The target was a DUF433 domain-containing protein from a Verrucomicrobiota bacterium, possibly a single domain of it: MQVVEPITHIRRDERGVAWIDDSNTKVIEVAMDHVAYGWNAQEIHAAHPHLSLGAIHAALSYYHDHKVQLDEQMERQLENYRKLRAEAPGQLKRESLEKRLGAK

The starting binder was an antibody Fv: VH: QVQLVQSGAEMKKPGSSVKVSCKASGGSFDKSIIDWVRQAPGQGLEWMGGIAVRYGIAKYAEKFQGRLTITADRATNTAYMELSSLRFEDTAIYYCARNNPEFPLIPLMEYWGQGTLVTVSS VL: DIVMTQSPLSLPVTPGEPASISCRSNQSLVLVIGLSRLNWYLQRPGQSPQVLIYFASEREPGVPDRFSGSGSGTDFTLKISRVEAEDVGVYYCMQSGETPYTFGPGTKVDIK

Structure prediction before any mutation:
């Protein structure tokens, strides 16, 4: 009988949000670096030296295993951005974007 | 309001180096990706490389690896490209281009500088 | 490297008539949430390129609605519903899905 090993480094909070270790970094933030910039794990590690390579690979593995859900979250962020750009044609203001996207 | 202003035209000899500056205004420079694109006379556009300013991570097209260096100075909101071992074929207009720094998933090379003509001749 | 092609390479037009430019990649550009990382740029004579369309079909703010983009994956089209004199220039498609980012060869749009 084989036992399925759980992915280490990934924890879900009570809302179901996936976090990396005890860091203040969500899986979706690492996924966005990968998707938006085309970064591999080593490049993400250079940008986030507080995360181990093992943690970054776990986050990317989690992203691919939950791709539909996480892509939907990214799509919602993009749709909000499109709406903000349409409301302020020709120019985007940082303050307006931060307010509408709940800038954290 | 996002603006990119580049340094002026350069006349260079083969084998020398050129450093082109790209000063950014509007939006957060730290969140920017700055790309460098060149256009030889009568030719199309060629991506050379880019830098993610916040992290200081630069990527280069393989053909420029070893002689292109892209850097950013956050104190002056200025990105630089330096191309060494210049050849006649490097004669081109060099552009910097920037994403919208507030949203990393929006299009790259959304805003463009005015271009810098670099002429390599003996 | 992803190879981008465009057709036609030269497009003489009469003002007021429609124009259509094709762009094709040798690999799928669908990378983010089902969207293609394909941009269209216009470079007017003596000017820097300016973005018209991103994500294949999203019009940049301030770009007239006579410009529209369509397509997904490997086949993309830019249409101008009624060409105006100010639309003269070279149109490039560009992929930003993977480095090196690559441009199509350009389509020169000029008045007949």
């Amino acid at each position: 009988m084989q036992v399925v090993e759980p992915i280490t480094h990934i924890r879900r909070d009570e809302r179901g949000v996936a976090w990396i270790d005890d860091s203040n970094t969500k899986v979706i933030e690492v996924a966005m670096d990968h998707v938006a910039y085309g970064w591999n794990a080593q490049e993400i590690h250079a940008a986030h030296p507080h995360l181990s390579l093992g943690a970054i690979h776990a986050a990317l593995s989690y992203y691919h295993d939950h791709k539909v859900q996480l892509d939907e979250q990214m799509e919602r962020q993009l749709e909000n951005y499109r709406k903000l750009r349409a409301e302020a044609p020709g120019q985007l203001k940082r303050e307006s974007l931060e307010k509408r996207l709940g800038a954290k | 309001q996002v603006q990119l202003v580049q340094s002026g035209a350069e006349m260079k000899k083969p084998g020398s180096s050129v450093k082109v500056s790209c000063k950014a205004s509007g939006g957060s420079f730290d969140k920017s990706i700055i790309d460098w694109v060149r256009q030889a006379p009568g030719q199309g556009l060629e991506w050379m490389g880019g830098i993610a300013v916040r992290y200081g991570i630069a990527k280069y097209a393989e053909k420029f690896q070893g002689r292109l260096t892209i850097t950013a100075d956050r104190a002056t909101n200025t990105a630089y490209m330096e191309l060494s071992s210049l050849r006649f074929e490097d004669t081109a207009i060099y552009y910097c281009a920037r994403n919208n720094p507030e949203f990393p998933l929006i299009p790259l090379m959304e805003y463009w500088g005015q271009g810098t003509l670099v002429t390599v001749s003996s | 490297d992803i190879v981008m092609t465009q057709s036609p390479l030269s497009l003489p037009v009469t003002p007021g008539e429609p124009a259509s430019i094709s762009c094709r990649s040798n690999q799928s550009l669908v990378l983010v949430i089902g969207l293609s990382r394909l941009n269209w740029y216009l470079q007017r004579p003596g000017q820097s390129p300016q973005v018209l369309i991103y994500f294949a079909s999203e019009r940049e703010p301030g770009v007239p609605d006579r410009f529209s983009g369509s397509g997904s994956g490997t086949d993309f089209t830019l249409k101008i519903s009624r060409v105006e004199a100010e639309d003269v220039g070279v149109y490039y498609c560009m992929q930003s899905g993977e480095t090196p980012y690559t441009f199509g060869p350009g389509t020169k749009v000029d008045i007949k």

The site was mostly helical. It included nonpolar and aromatic side chains (Met32, Tyr37, Trp39, Met74, Leu78, Tyr81), small alanines (Ala36, Ala46, Ala47) and charged residues (Glu43, Arg82, Arg85, Arg94, Glu98).

Binder residues carry H: for the heavy chain or L: for the light chain, and target residues have no prefix. Numbering runs sequentially along each chain and follows no antibody scheme. Nothing was measured in an experiment: every structure and binding effect was predicted by computation.

## Round 1: H:L105M + L:E58D

H:L105M + L:E58D performed on a par in silico with the starting design, which remained the reference (the best design so far). The pair put a more flexible hydrophobic side chain in CDR-H3 and shortened an acidic one in CDR-L2. Neither the start nor the variant could be placed reliably on the target, so there were no contacts to compare.

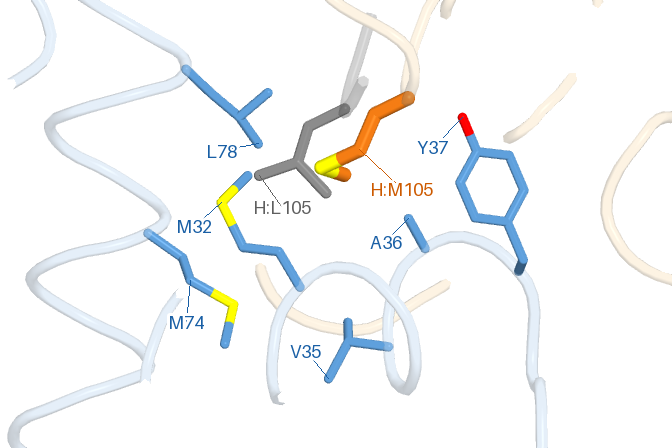
H:L105M, with the old side chain in gray, the new one in orange, and target residues including Met32, Tyr37 and Leu78 in blue. Here and below, any dashes link polar atoms that lie close in one sampled model; the description keeps to bonds found in a majority of the models.

## Round 2: H:I33E

H:I33E was expected to reduce affinity and was dropped. It replaced a branched hydrocarbon in CDR-H1 with a carboxylate, which is costly to bury. That may have been the penalty, although the binding mode was uncertain both before and after.

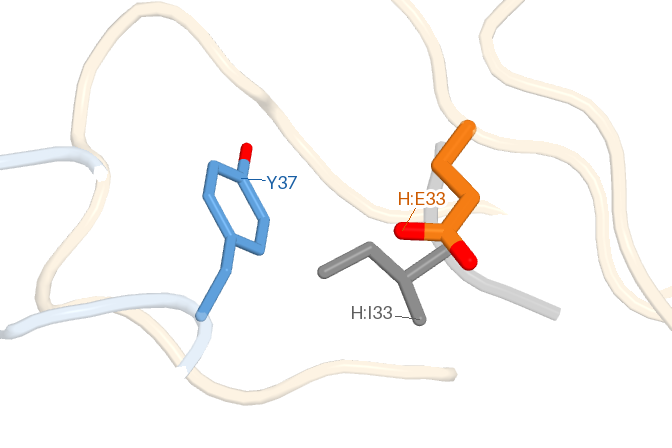
H:I33E shown with target Tyr37.

## Round 3: H:S28N + L:R37N

H:S28N + L:R37N underperformed the reference in silico and was set aside. CDR-H1 exchanged a hydroxyl for an amide, while CDR-L1 lost a long, positively charged side chain. With both changed together and no dependable complex, the decline could not be assigned to either.

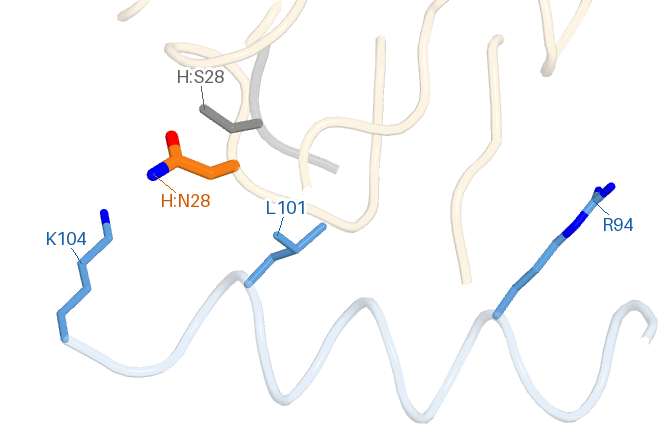
H:S28N with target Arg94, Leu101 and Lys104.

## Round 4: H:E102D

H:E102D left predicted affinity essentially unchanged, and the reference stood. This CDR-H3 mutation preserved the negative charge but drew it closer to the backbone. The antibody's placement remained unresolved.

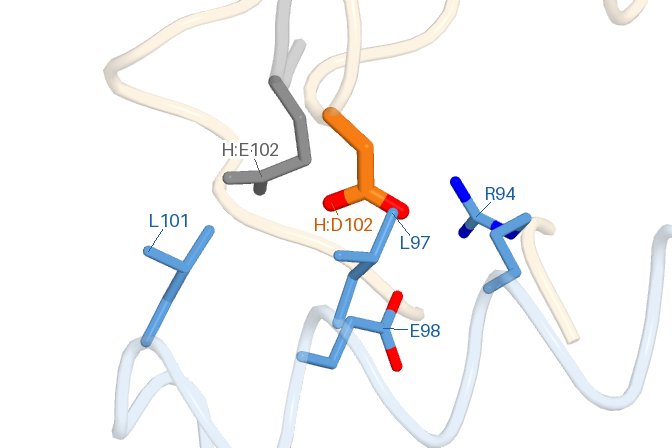
H:E102D with target Arg94, Leu97, Glu98 and Leu101.

## Round 5: H:E102S + L:E60Q

H:E102S + L:E60Q roughly matched the reference in silico and was not kept. Acidic residues in CDR-H3 and CDR-L2 both became neutral and polar. Removing these charges together produced no trustworthy binding mode, and their separate effects were unknown.

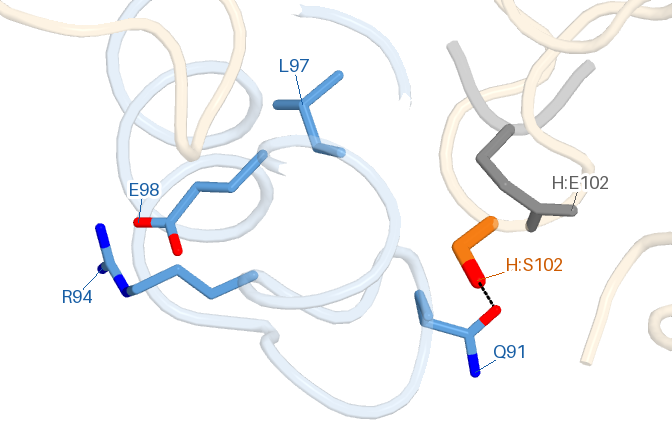
H:E102S with target Gln91, Arg94, Leu97 and Glu98.

## Round 6: H:S28R

With H:S28R, affinity was expected to stay about the same. Arginine added reach and positive charge to CDR-H1, but the complex was too uncertain to identify a partner for it. Serine was retained.

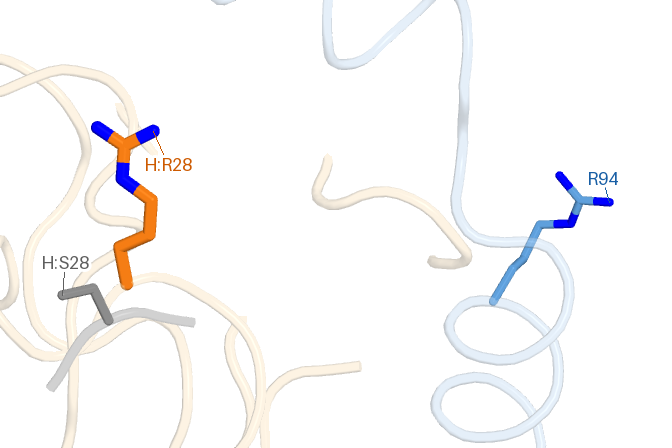
H:S28R shown with target Arg94.

## Round 7: H:E110Y

H:E110Y made no appreciable difference in silico. An aromatic ring replaced a carboxylate in CDR-H3, and neither version had a well-defined position on the target. The starting design continued as the reference.

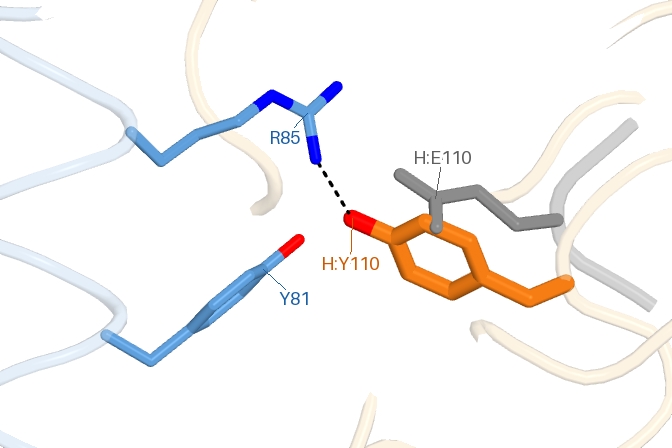
H:E110Y with target Tyr81 and Arg85.

## Round 8: H:Y55F + H:P107L

H:Y55F + H:P107L outperformed the reference in silico, and both mutations were carried forward. Where the start had offered no reliable contacts, there was now a credible complex. H:Phe55 in CDR-H2 lay against Trp39 and Ala47, and H:Leu107 in CDR-H3 rested on Tyr37.

Losing the tyrosine hydroxyl plausibly suited the nonpolar patch around Trp39. Replacing proline may have freed the CDR-H3 backbone while supplying a larger hydrophobic side chain. Neither mutation was tested alone, so the gain belonged to the pair.

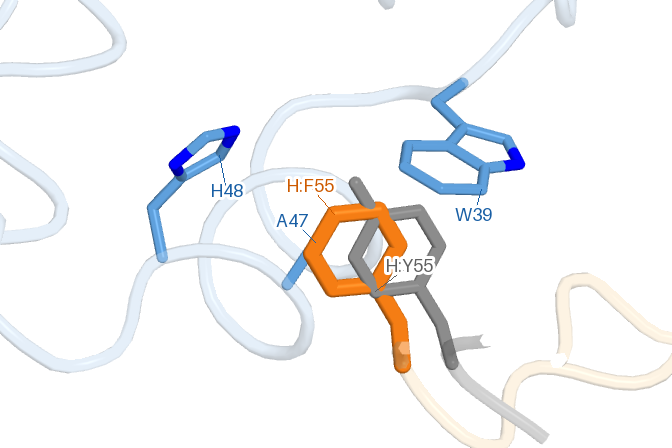
H:Y55F with target Trp39, Ala47 and His48.

## Round 9: H:E110Y

H:E110Y, applied to the new reference, was expected to reduce affinity sharply and was rejected. H:Glu110 had formed a salt bridge with Arg85, which neutral tyrosine could not reproduce, and the variant had no dependable placement. The same mutation had been harmless in round 7, probably because that reference had no settled interface to disrupt.

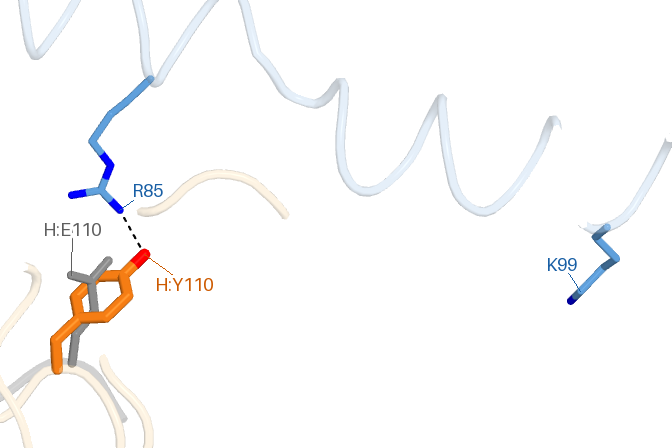
H:E110Y with target Arg85 and Lys99.

## Round 10: H:F103Y

H:F103Y came out level with the reference in silico and was not adopted. In CDR-H3, H:Phe103 had contacted Tyr81, whereas tyrosine touched both Tyr81 and Arg85. The antibody shifted, giving L:Tyr54 a hydrogen bond to Arg85 but separating H:Ile106 from Tyr81. These gains and losses may have offset each other.

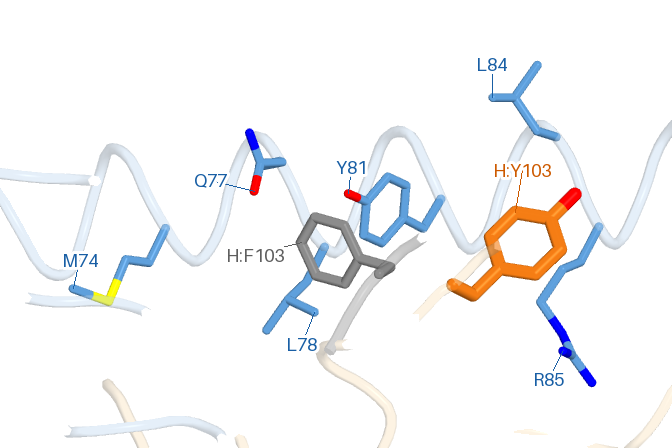
H:F103Y with target residues including Leu78, Tyr81 and Arg85.

## Round 11: H:L105Q

H:L105Q underperformed in silico, so leucine stayed. H:Leu105 had been nestled against Met32, and with glutamine the binding mode became uncertain. The two side chains are broadly similar in size, which suggested that a polar amide was a poor match for this hydrophobic surface.

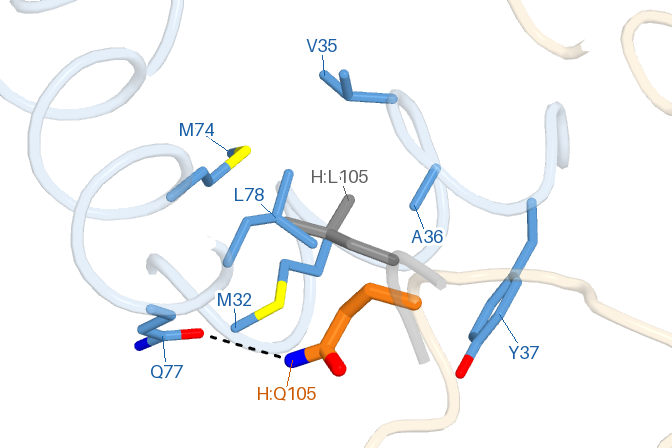
H:L105Q with target residues including Met32, Ala36, Met74 and Leu78.

## Round 12: L:Y54G

L:Y54G underperformed the reference by a wide margin in silico and was discarded. Although a framework residue, L:Tyr54 had leaned on Arg85, and the glycine variant could not be positioned with confidence. Glycine removed the whole side chain and allowed more backbone freedom, so weaker support for the neighboring loops may have mattered as much as the contact itself.

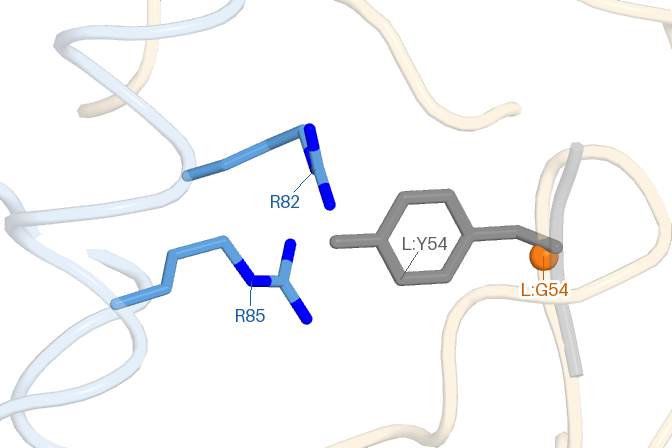
L:Y54G overlaid on the reference pose, with target Arg82 and Arg85.

## Round 13: H:K59N

For H:K59N, the prediction was reduced affinity, and lysine was retained. H:Lys59 in CDR-H2 had made a salt bridge with Glu43, while the variant gave no reliable complex. Asparagine is shorter and uncharged, and presumably could not replace that pairing.

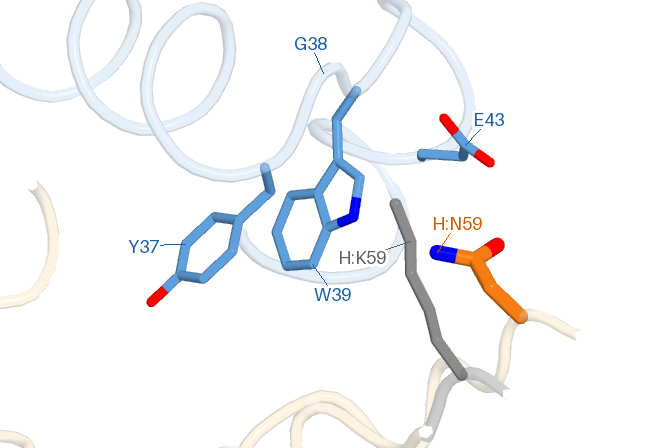
H:K59N with target Tyr37, Gly38, Trp39 and Glu43.

## Round 14: H:L105Y

H:L105Y was expected to reduce affinity and was not kept. The leucine contact with Met32 gave way to an unresolved binding mode. Taken with round 11, this suggested that the position disfavored polar groups and perhaps rigid bulk. Methionine had been tolerated in round 1, though alongside another mutation and without a defined interface.

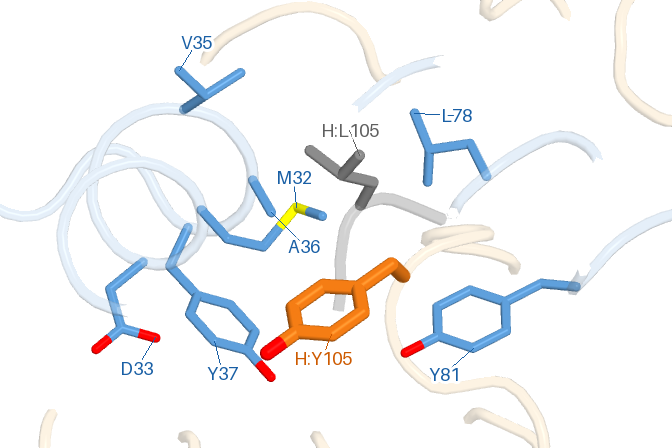
H:L105Y with target residues including Met32, Tyr37, Leu78 and Tyr81.

## Round 15: H:E110W

H:E110W greatly underperformed in silico, leaving the reference in place. It removed the carboxylate that had paired with Arg85, and the antibody's position became unclear. Aromatic rings can interact favorably with arginine, but neither tryptophan nor tyrosine substituted for glutamate in this complex. Lost charge, added bulk or both could have been responsible.

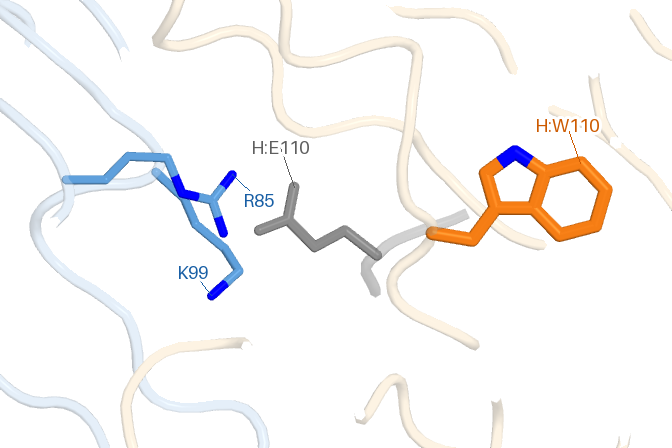
H:E110W overlaid on the reference pose, with target Arg85 and Lys99.

## Round 16: L:E60N

L:E60N was expected to enhance affinity, and the variant became the reference. The salt bridge from L:Glu60 to Arg85 was replaced by a hydrogen bond from L:Asn60. As the antibody shifted, H:Glu102 met Tyr81, and H:Phe103 and H:Pro104 met Met32. L:Ile33 lost contact with Glu75, as did L:Tyr54 with Arg85.

Giving up a salt bridge did not itself explain a gain. Possibly H:Glu110 already supplied enough countercharge for Arg85, and the shorter amide let CDR-H3 settle more favorably. Glutamine here had shown no benefit in round 5, but it was longer, accompanied by another mutation and tested before a stable binding mode appeared.

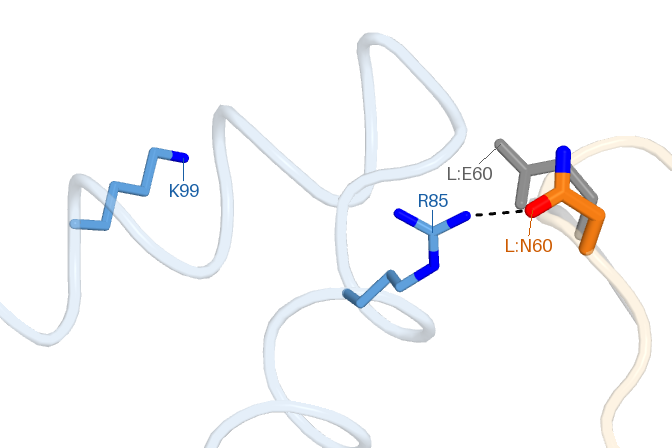
L:E60N with target Arg85 and Lys99.

## Round 17: H:F55L

H:F55L outperformed the reference by a wide margin in silico and was adopted. H:Phe55 had touched Trp39 and Ala47, and leucine kept both while also reaching Glu43 and Ala46. The antibody moved again, bringing H:Phe103 onto Arg85 and both H:Pro104 and H:Leu105 onto Tyr81. H:Ala52 parted from Trp39, and H:Ile57 from Trp39 and Ala46.

A compact, branched side chain probably fitted this alanine-rich helix surface better than a flat ring. Some of the benefit may also have come from the accompanying repacking of CDR-H3.

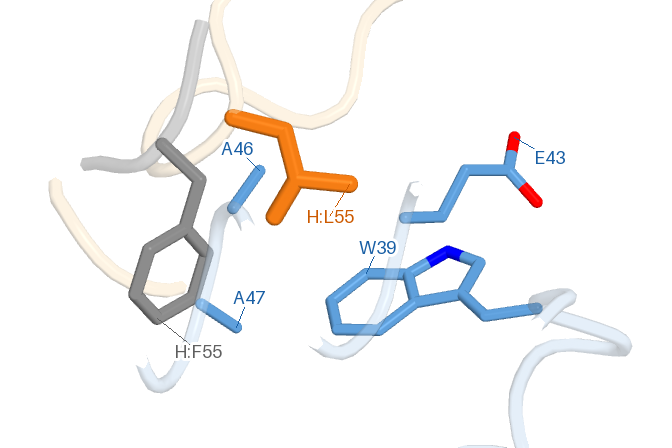
H:F55L with target Trp39, Glu43, Ala46 and Ala47.

## The resulting design

The round 17 variant was the best overall. It differed from the start by H:Y55L + H:P107L + L:E60N, far outperformed it in silico and had a confidently predicted interface.

Its sequence was: VH: QVQLVQSGAEMKKPGSSVKVSCKASGGSFDKSIIDWVRQAPGQGLEWMGGIAVRLGIAKYAEKFQGRLTITADRATNTAYMELSSLRFEDTAIYYCARNNPEFPLILLMEYWGQGTLVTVSS VL: DIVMTQSPLSLPVTPGEPASISCRSNQSLVLVIGLSRLNWYLQRPGQSPQVLIYFASERNPGVPDRFSGSGSGTDFTLKISRVEAEDVGVYYCMQSGETPYTFGPGTKVDIK

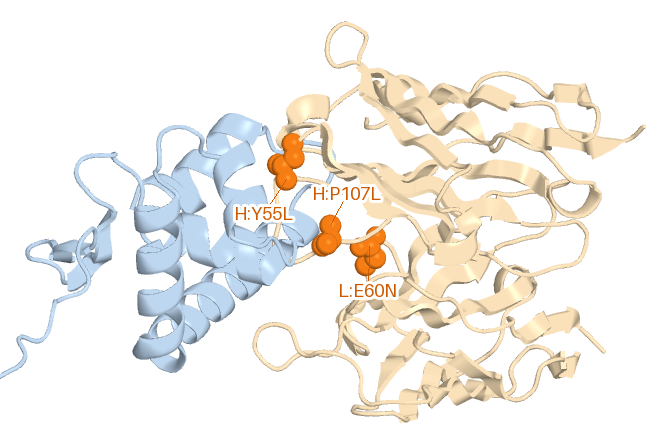
The whole final complex, with the target in pale blue, the binder in pale orange and side chains that differ from the start as orange spheres.

## What the predictions favored

The modelled interface centered on a hydrophobic CDR-H3, from H:Phe103 to H:Leu107, spread over Met32, Tyr37, Leu78 and Tyr81. H:Leu105 contacted Met32, Ala36, Met74, Leu78 and Tyr81, and a medium-sized nonpolar side chain appeared to suit it best. H:Phe103 tolerated tyrosine. In CDR-H2, H:Leu55 was strongly preferred to phenylalanine against Trp39 and the nearby alanines. H:Ile33 joined H:Leu107 on Tyr37, in keeping with the poor showing of glutamate in round 2.

Around this core, the predictions favored an acid at H:110 for Arg85, a long basic side chain at H:59 for Glu43, and a short neutral amide at L:60, also for Arg85. The final model also paired L:Glu58 with Arg82 and H:Lys31 with Glu98, and L:Arg37 hydrogen-bonded to the Ala36 backbone, although none of these was tested in isolation.

The changes to avoid were glutamine or tyrosine at H:105, an acid at H:33, aromatics at H:110, asparagine at H:59 and glycine at L:54. Tolerance seen before a binding mode was defined proved a weak guide. Predicted affinity was best with compact hydrophobic side chains on the nonpolar patches and complementary polar partners for Glu43 and Arg85.